# A nanobody against a pirin C-terminal domain-containing protein

The surface our nanobody covers is a patch of strands and adjoining loops, where hydrophobic side chains lie among polar and charged ones. It belongs to a pirin C-terminal domain-containing protein from Gammaproteobacteria, of which this sequence may be one domain.

Target: MRKTFEFEVKGHNVKITNSWFSGAKLYVNGDLKDTDKTRVARGDVALLATNLGEAGFLQIKPLSTPFTVEMDAYLVVGNNSEHVYSSHKQLNQ

Starting nanobody: QVQLQESGGGLVQAGGSLRLSCAVSGITVSSSFLYWYRQAPGKQRELVAIITSKGETYYADSAKGRFTISRDNTKNTVYLQMDNLKPEDTAVYYCNAGRSDGDYWGQGTQVTVSS

The two are predicted to dock like this:
Amino acid sequence: MRKTFEFEVKGHNVKITNSWFSGAKLYVNGDLKDTDKTRVARGDVALLATNLGEAGFLQIKPLSTPFTVEMDAYLVVGNNSEHVYSSHKQLNQ
Amino acid sequence: QVQLQESGGGLVQAGGSLRLSCAVSGITVSSSFLYWYRQAPGKQRELVAIITSKGETYYADSAKGRFTISRDNTKNTVYLQMDNLKPEDTAVYYCNAGRSDGDYWGQGTQVTVSS
């Protein structure tokens, strides 16, 4: 079983795939940037990340539930962190 | 049991340098995201630097060009080299490690930069 999460941040196309055998993979503009094979994630710690240069530092916080995995993404710019994507929460923009 | 212990703080004149260390036990630094934060009295804790498990780094604007985060996997230790220190760098500096079961904080080390 494979679950895919997609969004855009600051002009970058982000894709995250998660599967039982491969774990989580983070792609930016089609390029693989990070992987993580953590089995159970609590949603409060970044387990995938990549530097987007001038756009900032992208962090992904996976959340395991009994039924699935969810993803939250944060963009760190300077001292500030912005919640830019959620697979399970509505974000006000 | 995960423990983080900072050291290397102290009093330094503006323009000087300090190297902070964070000794880590209970987890492996090469498999964790490690962070330096700082907090001045009456202010919110703010990010200083990040090093990922793969060794990719990020710096807050206040730290760019002056501070360097690094690690020594054989000593299981994370460092913050602070150069060209300014009075506004005065704060307690904290080491933080992120894991799937939560995050862990050290007790902090005081850095005081005099003019």

Every structure and outcome here is computed, not measured. Numbering is sequential along each chain, with no antibody scheme, and substitutions are always in the binder. Each variant is compared with the parent sequence, the best design so far, and replaces it only by improving on it.

## CDR1 and CDR2 against the strands

Can F33W/E56T/Y58I out-bind the starting sequence?

Prediction: No, it falls far short. In the parent, binder F33 rests on target A46, L47, L48 and A49, binder E56 lies against target T50 and N51, and binder Y58 covers target F57 and V76. The variant has no reliable pose, so we cannot see which change matters.

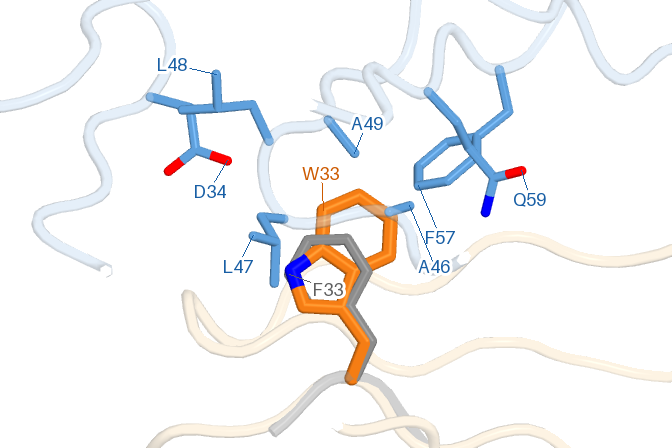
F33W laid onto the parent's pose near target A46 to A49, with the old side chain gray, the new one orange and target residues blue. These views use one predicted model apiece and draw its polar contacts as dashes; the discussion ignores those that don't recur across predictions.

If we swap in K54D/D101S/G102K, does the binder hold the target any differently?

Prediction: Yes, it loses much of its hold. Binder K54 forms a salt bridge with target D34, and aspartate would set acid against acid. Repulsion is a plausible reason the pose becomes uncertain, though both CDR3 substitutions, near target R42, could contribute.

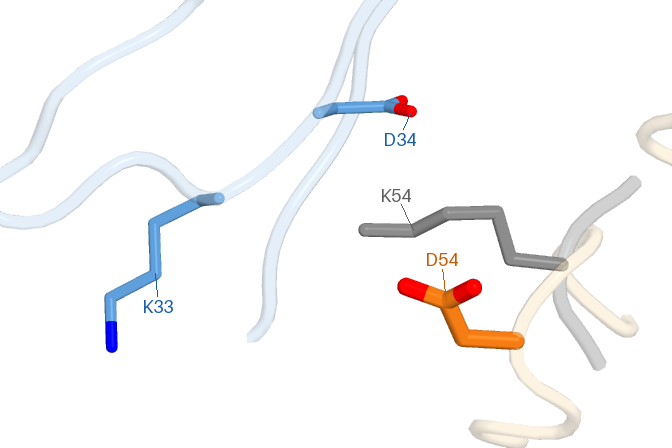
K54D beside target K33 and D34.

Would F33L/Y58L hurt the binder's grip?

Prediction: Yes, it would weaken it greatly. Leucine is hydrophobic, but offers neither a flat ring nor the hydroxyl with which binder Y58 presumably bonds to the backbone of target V76 and G78. No dependable pose emerges, suggesting that hydrophobicity alone is insufficient at one or both positions.

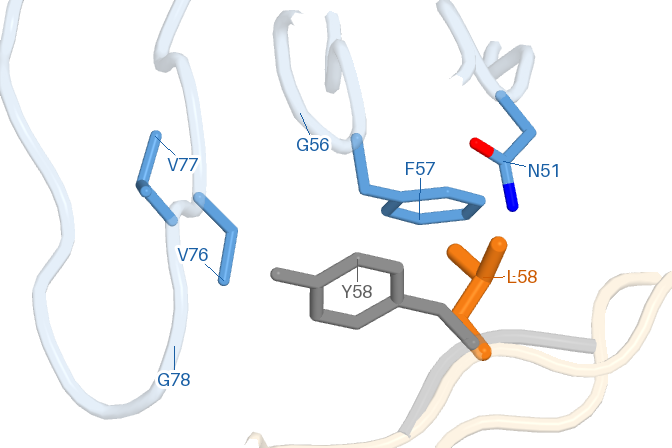
Y58L laid onto the parent's pose near target F57, V76 and G78.

How does binding shift, if at all, with Y35W/Y58F/S100H?

Prediction: It shifts sharply downward. Both tyrosines give way to other aromatics, but their hydroxyls go. That may cost binder Y35 its hydrogen bond to target Q59 and binder Y58 its bonds to the target backbone, although the model is too unsure to show this or to clear S100H.

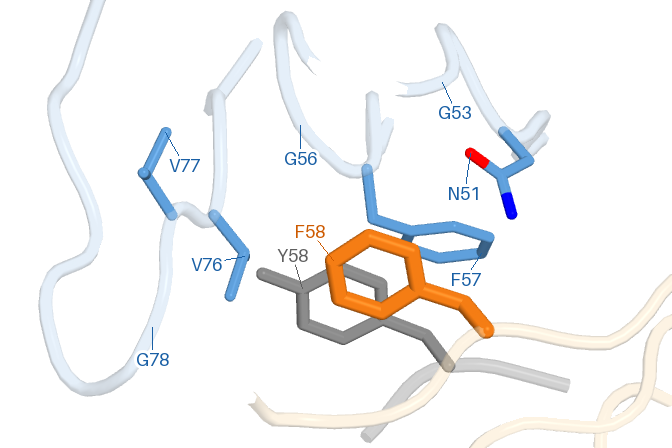
Y58F near target F57, V76 and G78.

## CDR3 and the neighboring loops

Does R99Y/S100D sacrifice binding strength?

Prediction: Yes, a great deal of it. Binder R99 only grazes target V45, while binder S100 bonds backbone to backbone with target R42. These contacts do little to explain the lack of a settled pose. Losing a positive charge and adding a negative one near target D44 may be unfavorable.

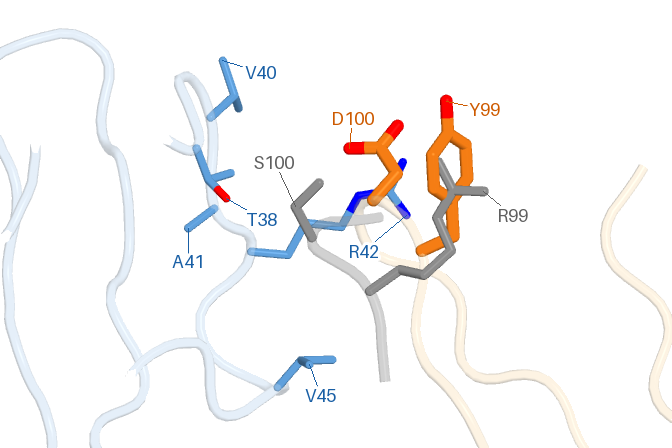
S100D and R99Y laid onto the parent's pose near target V40, R42 and V45.

How does F33L/Y35P/S100N fare against the parent sequence?

Prediction: It fares far worse, with no trustworthy pose. The binder gives up the ring lying on target A46 to A49 and the side chain bonding to target Q59. Proline also lacks a backbone NH and could disturb the nanobody's own strand.

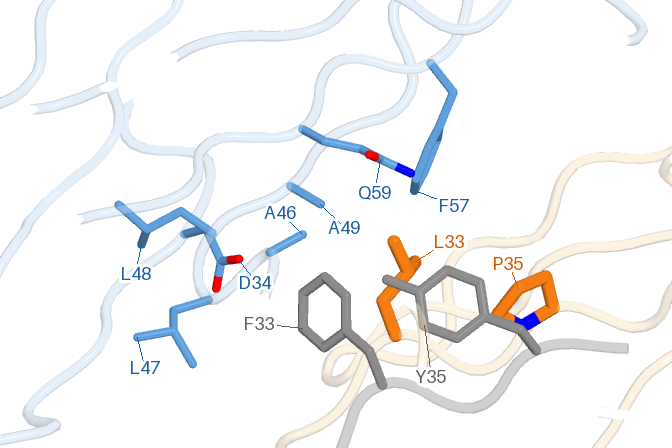
F33L and Y35P near target A46 to A49 and Q59.

Can T52E/E56T/Y58W out-bind the parent sequence?

Prediction: No, it falls well behind. Binder T52 and Y58 both lean on target F57, so this variant brings a charge and a larger ring to one hydrophobic spot. Threonine may also be too short to reach the backbone of target N51 as binder E56 does. Without a credible pose, these remain guesses.

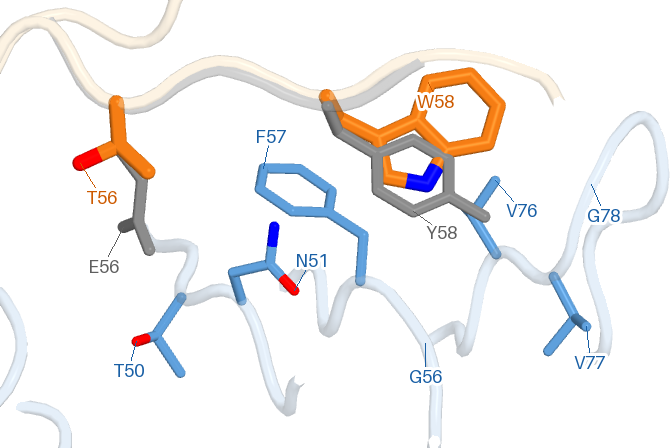
Y58W and E56T laid onto the parent's pose near target T50, N51, F57 and V76.

With K54Q/D101E swapped in, does the binder's hold change?

Prediction: Not really; it is about the same. Binder Q54 trades the salt bridge with target D34 for a hydrogen bond and drops the bond to the backbone of target K33. Binder E101 lets go of target R42, while binder E56 gains a bond to target T50. Neither the salt bridge nor position 101's contact appears essential here. The parent stays.

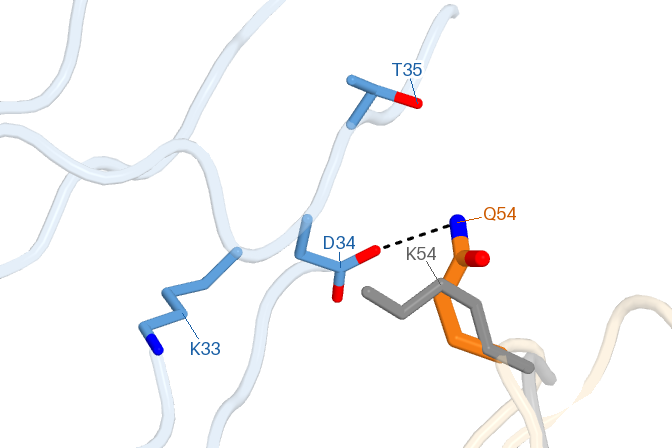
K54Q beside target K33, D34 and T35.

Would G98L/S100Y hurt the binder's grip?

Prediction: Yes, it would loosen it severely, leaving the pose unresolved. Binder G98 just brushes target V45, and binder S100 bonds through its backbone. Two larger side chains might crowd the loop, or CDR3 might need glycine's flexibility.

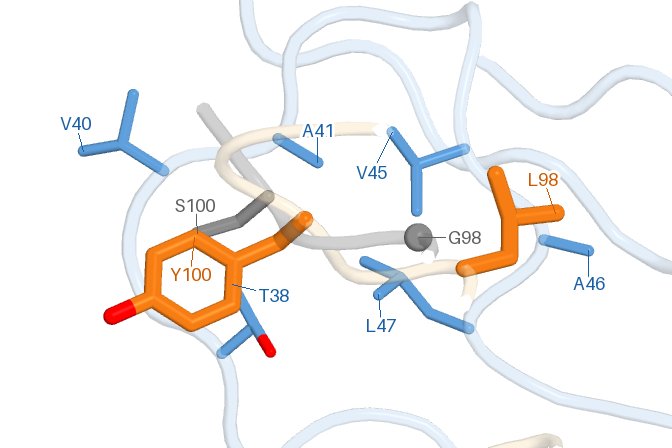
S100Y and G98L near target V40, V45 and A46.

Which way, if any, does T57P/S100G/G102D move binding?

Prediction: It moves downward. Binder T57 bonds to target N51 through its backbone, which proline would constrain and strip of its NH. Binder D102 also brings an acid near target D44. Either could account for the doubtful pose, as could a more flexible position 100.

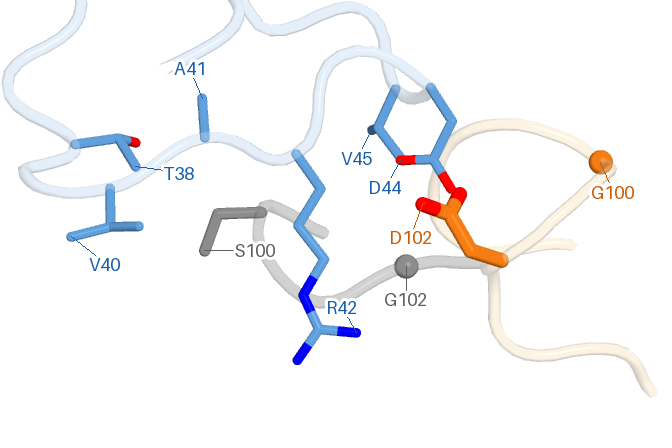
S100G and G102D laid onto the parent's pose near target R42, D44 and V45.

## The CDR2 turn and the wider contact surface

Does K54R/E56Q/D101W cost binding strength?

Prediction: No, strength improves, and this becomes the parent sequence. Binder R54 forms salt bridges with target D34 and D36 and bonds to the backbone of target T35 and L47; arginine's broad charged tip suits such a spread of partners. Binder Q56 bonds to the backbone of target A49 instead of N51, and binder W101 settles against target S81.

The pose shifts too. Binder R99 now pairs with target D44, binder L47 replaces binder E46 as the partner of target N79, and binder Y58 loses its hydrogen bond to target V76. We cannot credit any single substitution.

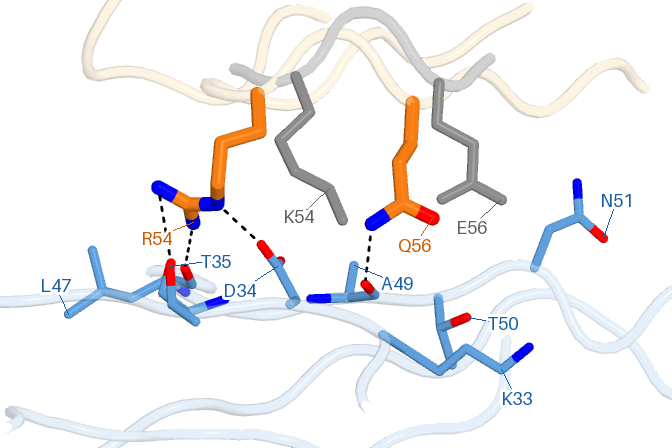
K54R and E56Q near target D34, T35, L47, A49 and N51.

How does F33N/T57I compare with this new parent?

Prediction: It does much worse. Small, polar asparagine seems a poor replacement for the ring on target A46 to A49. Binder position 57 bonds through its backbone, so the contacts reveal little about isoleucine's part, and no convincing pose is found.

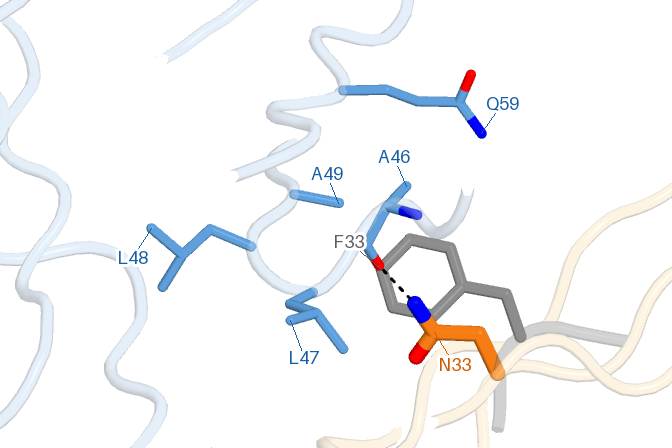
F33N near target A46 to A49 and Q59.

Can I50L/R99I/S100F out-bind the parent sequence?

Prediction: No, it falls short by a wide margin, and its placement is uncertain. R99I removes the salt bridge to target D44, which may outweigh any relief from the like charge of target R42. I50L also reshapes the contact with target F57, and S100F adds a ring where there was little contact.

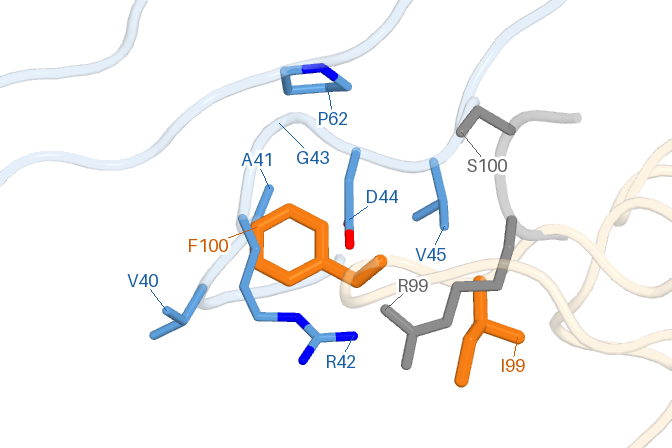
S100F and R99I laid onto the parent's pose near target R42, D44 and V45.

If we swap in Y58F/W101F, does the hold differ?

Prediction: Yes, much of it is lost, along with any clear pose. Phenylalanine at binder 58 could still cover target F57, but has no hydroxyl for the backbone of target G78. That loss is a reasonable suspect, though the smaller ring facing target S81 is another.

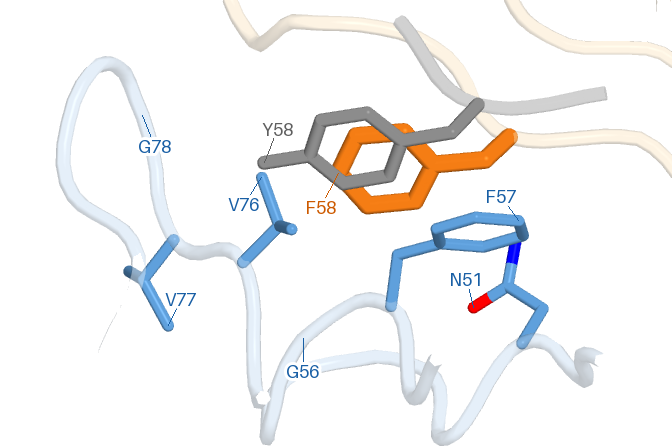
Y58F near target F57, V76 and G78.

## CDR2 over the central strands

Would T52S/S100T hurt the binder's grip?

Prediction: No, it would improve it greatly, and both substitutions carry forward. Binder S52 leaves target F57 and only skims target A49, while binder T100 makes no lasting contact. Binder Q56, however, now packs against target F57. Removing a methyl group at 52 may make room for it, but the contacts do not fully explain so large a gain.

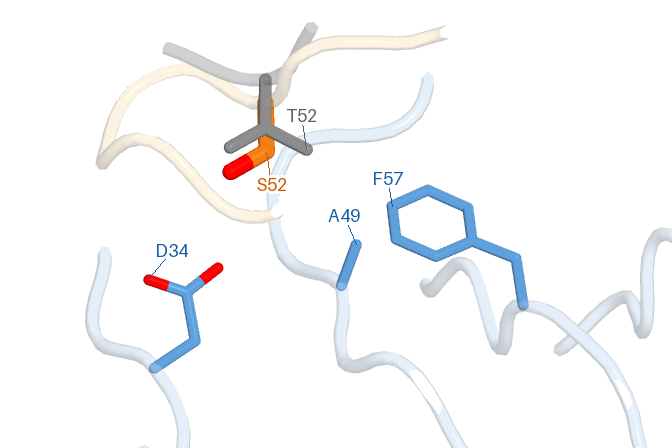
T52S near target D34, A49 and F57.

How does binding respond to F33Y/I50M/R54Q?

Prediction: It drops steeply, with no well-defined pose. Binder Y33 brings a hydroxyl to a largely hydrophobic patch, binder M50 alters the fit against target F57, and binder Q54 cannot form the salt bridge to target D36. Glutamine at 54 is tolerated in K54Q/D101E, so either the shifted pose depends more on charge or the other substitutions are responsible.

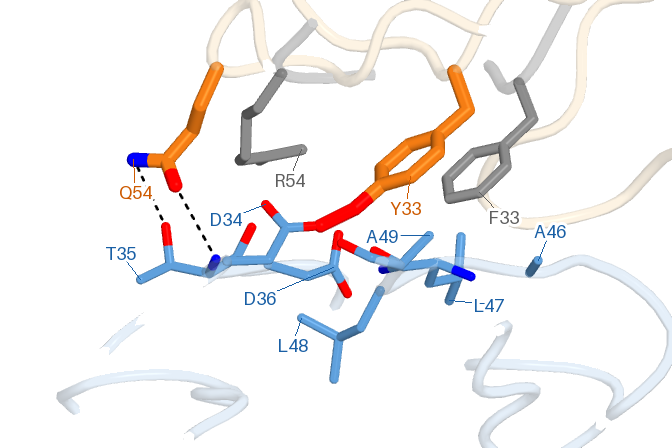
F33Y and R54Q near target D34 to D36 and A46 to A49.

Does T57L/T100L sacrifice binding strength?

Prediction: No, strength rises, and both substitutions are kept. Binder L57 retains the backbone bond to target N51, while binder L100 lightly touches target Q59, V76 and S81. Binder Q56 gains packing on target A49, and binder Y58 loses packing on target V76. The benefit may come from small adjustments in fit, since neither leucine makes a substantial new contact.

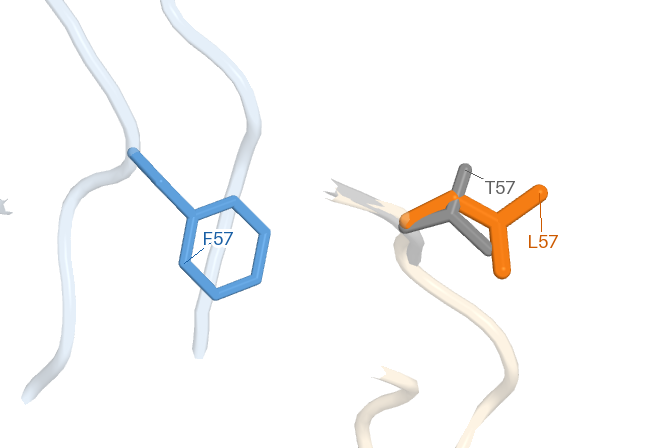
T57L near target F57.

## The whole interface

The best design carries T52S/K54R/E56Q/T57L/S100L/D101W. It is predicted to bind far better than the start, with a confidently modelled interface.

Final nanobody: QVQLQESGGGLVQAGGSLRLSCAVSGITVSSSFLYWYRQAPGKQRELVAIISSRGQLYYADSAKGRFTISRDNTKNTVYLQMDNLKPEDTAVYYCNAGRLWGDYWGQGTQVTVSS

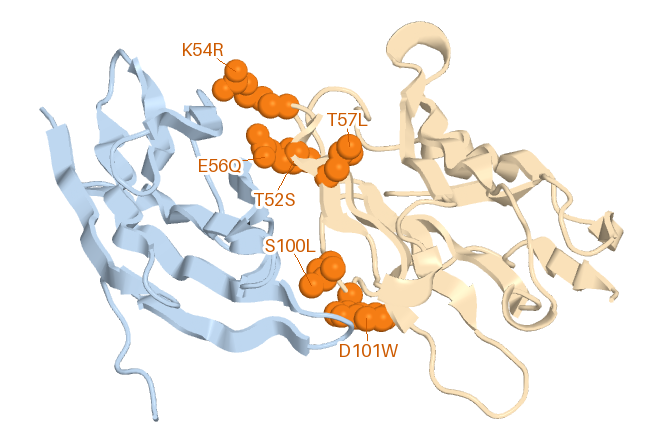
The final complex, with the target pale blue, the binder pale orange and side chains that differ from the start as orange spheres.

What does this target want? The predictions favor a hydrophobic center with polar contacts around it. Keep binder F33 on target A46 to A49, binder Y35 bonded to target Q59, and binder I50 and Y58 on target F57, with the latter's hydroxyl available for target G78. Every variant changing these positions scores far worse, though always with other substitutions present.

Around that center, the models favor arginine at binder 54 and 99, facing target D34 and D44, and a small residue at binder 52 alongside a glutamine at 56 that spreads over target A49, T50 and F57. Binder 47 and 57 contribute backbone bonds to target N79 and N51. Leucine at binder 100 and tryptophan at 101 are accommodated without being clear anchors.

The predictions argue against acids facing the target's aspartates, proline at binder 35 or 57, and aromatic rings at binder 100. Even swapping one aromatic for another at binder 33, 35 or 58 looks risky.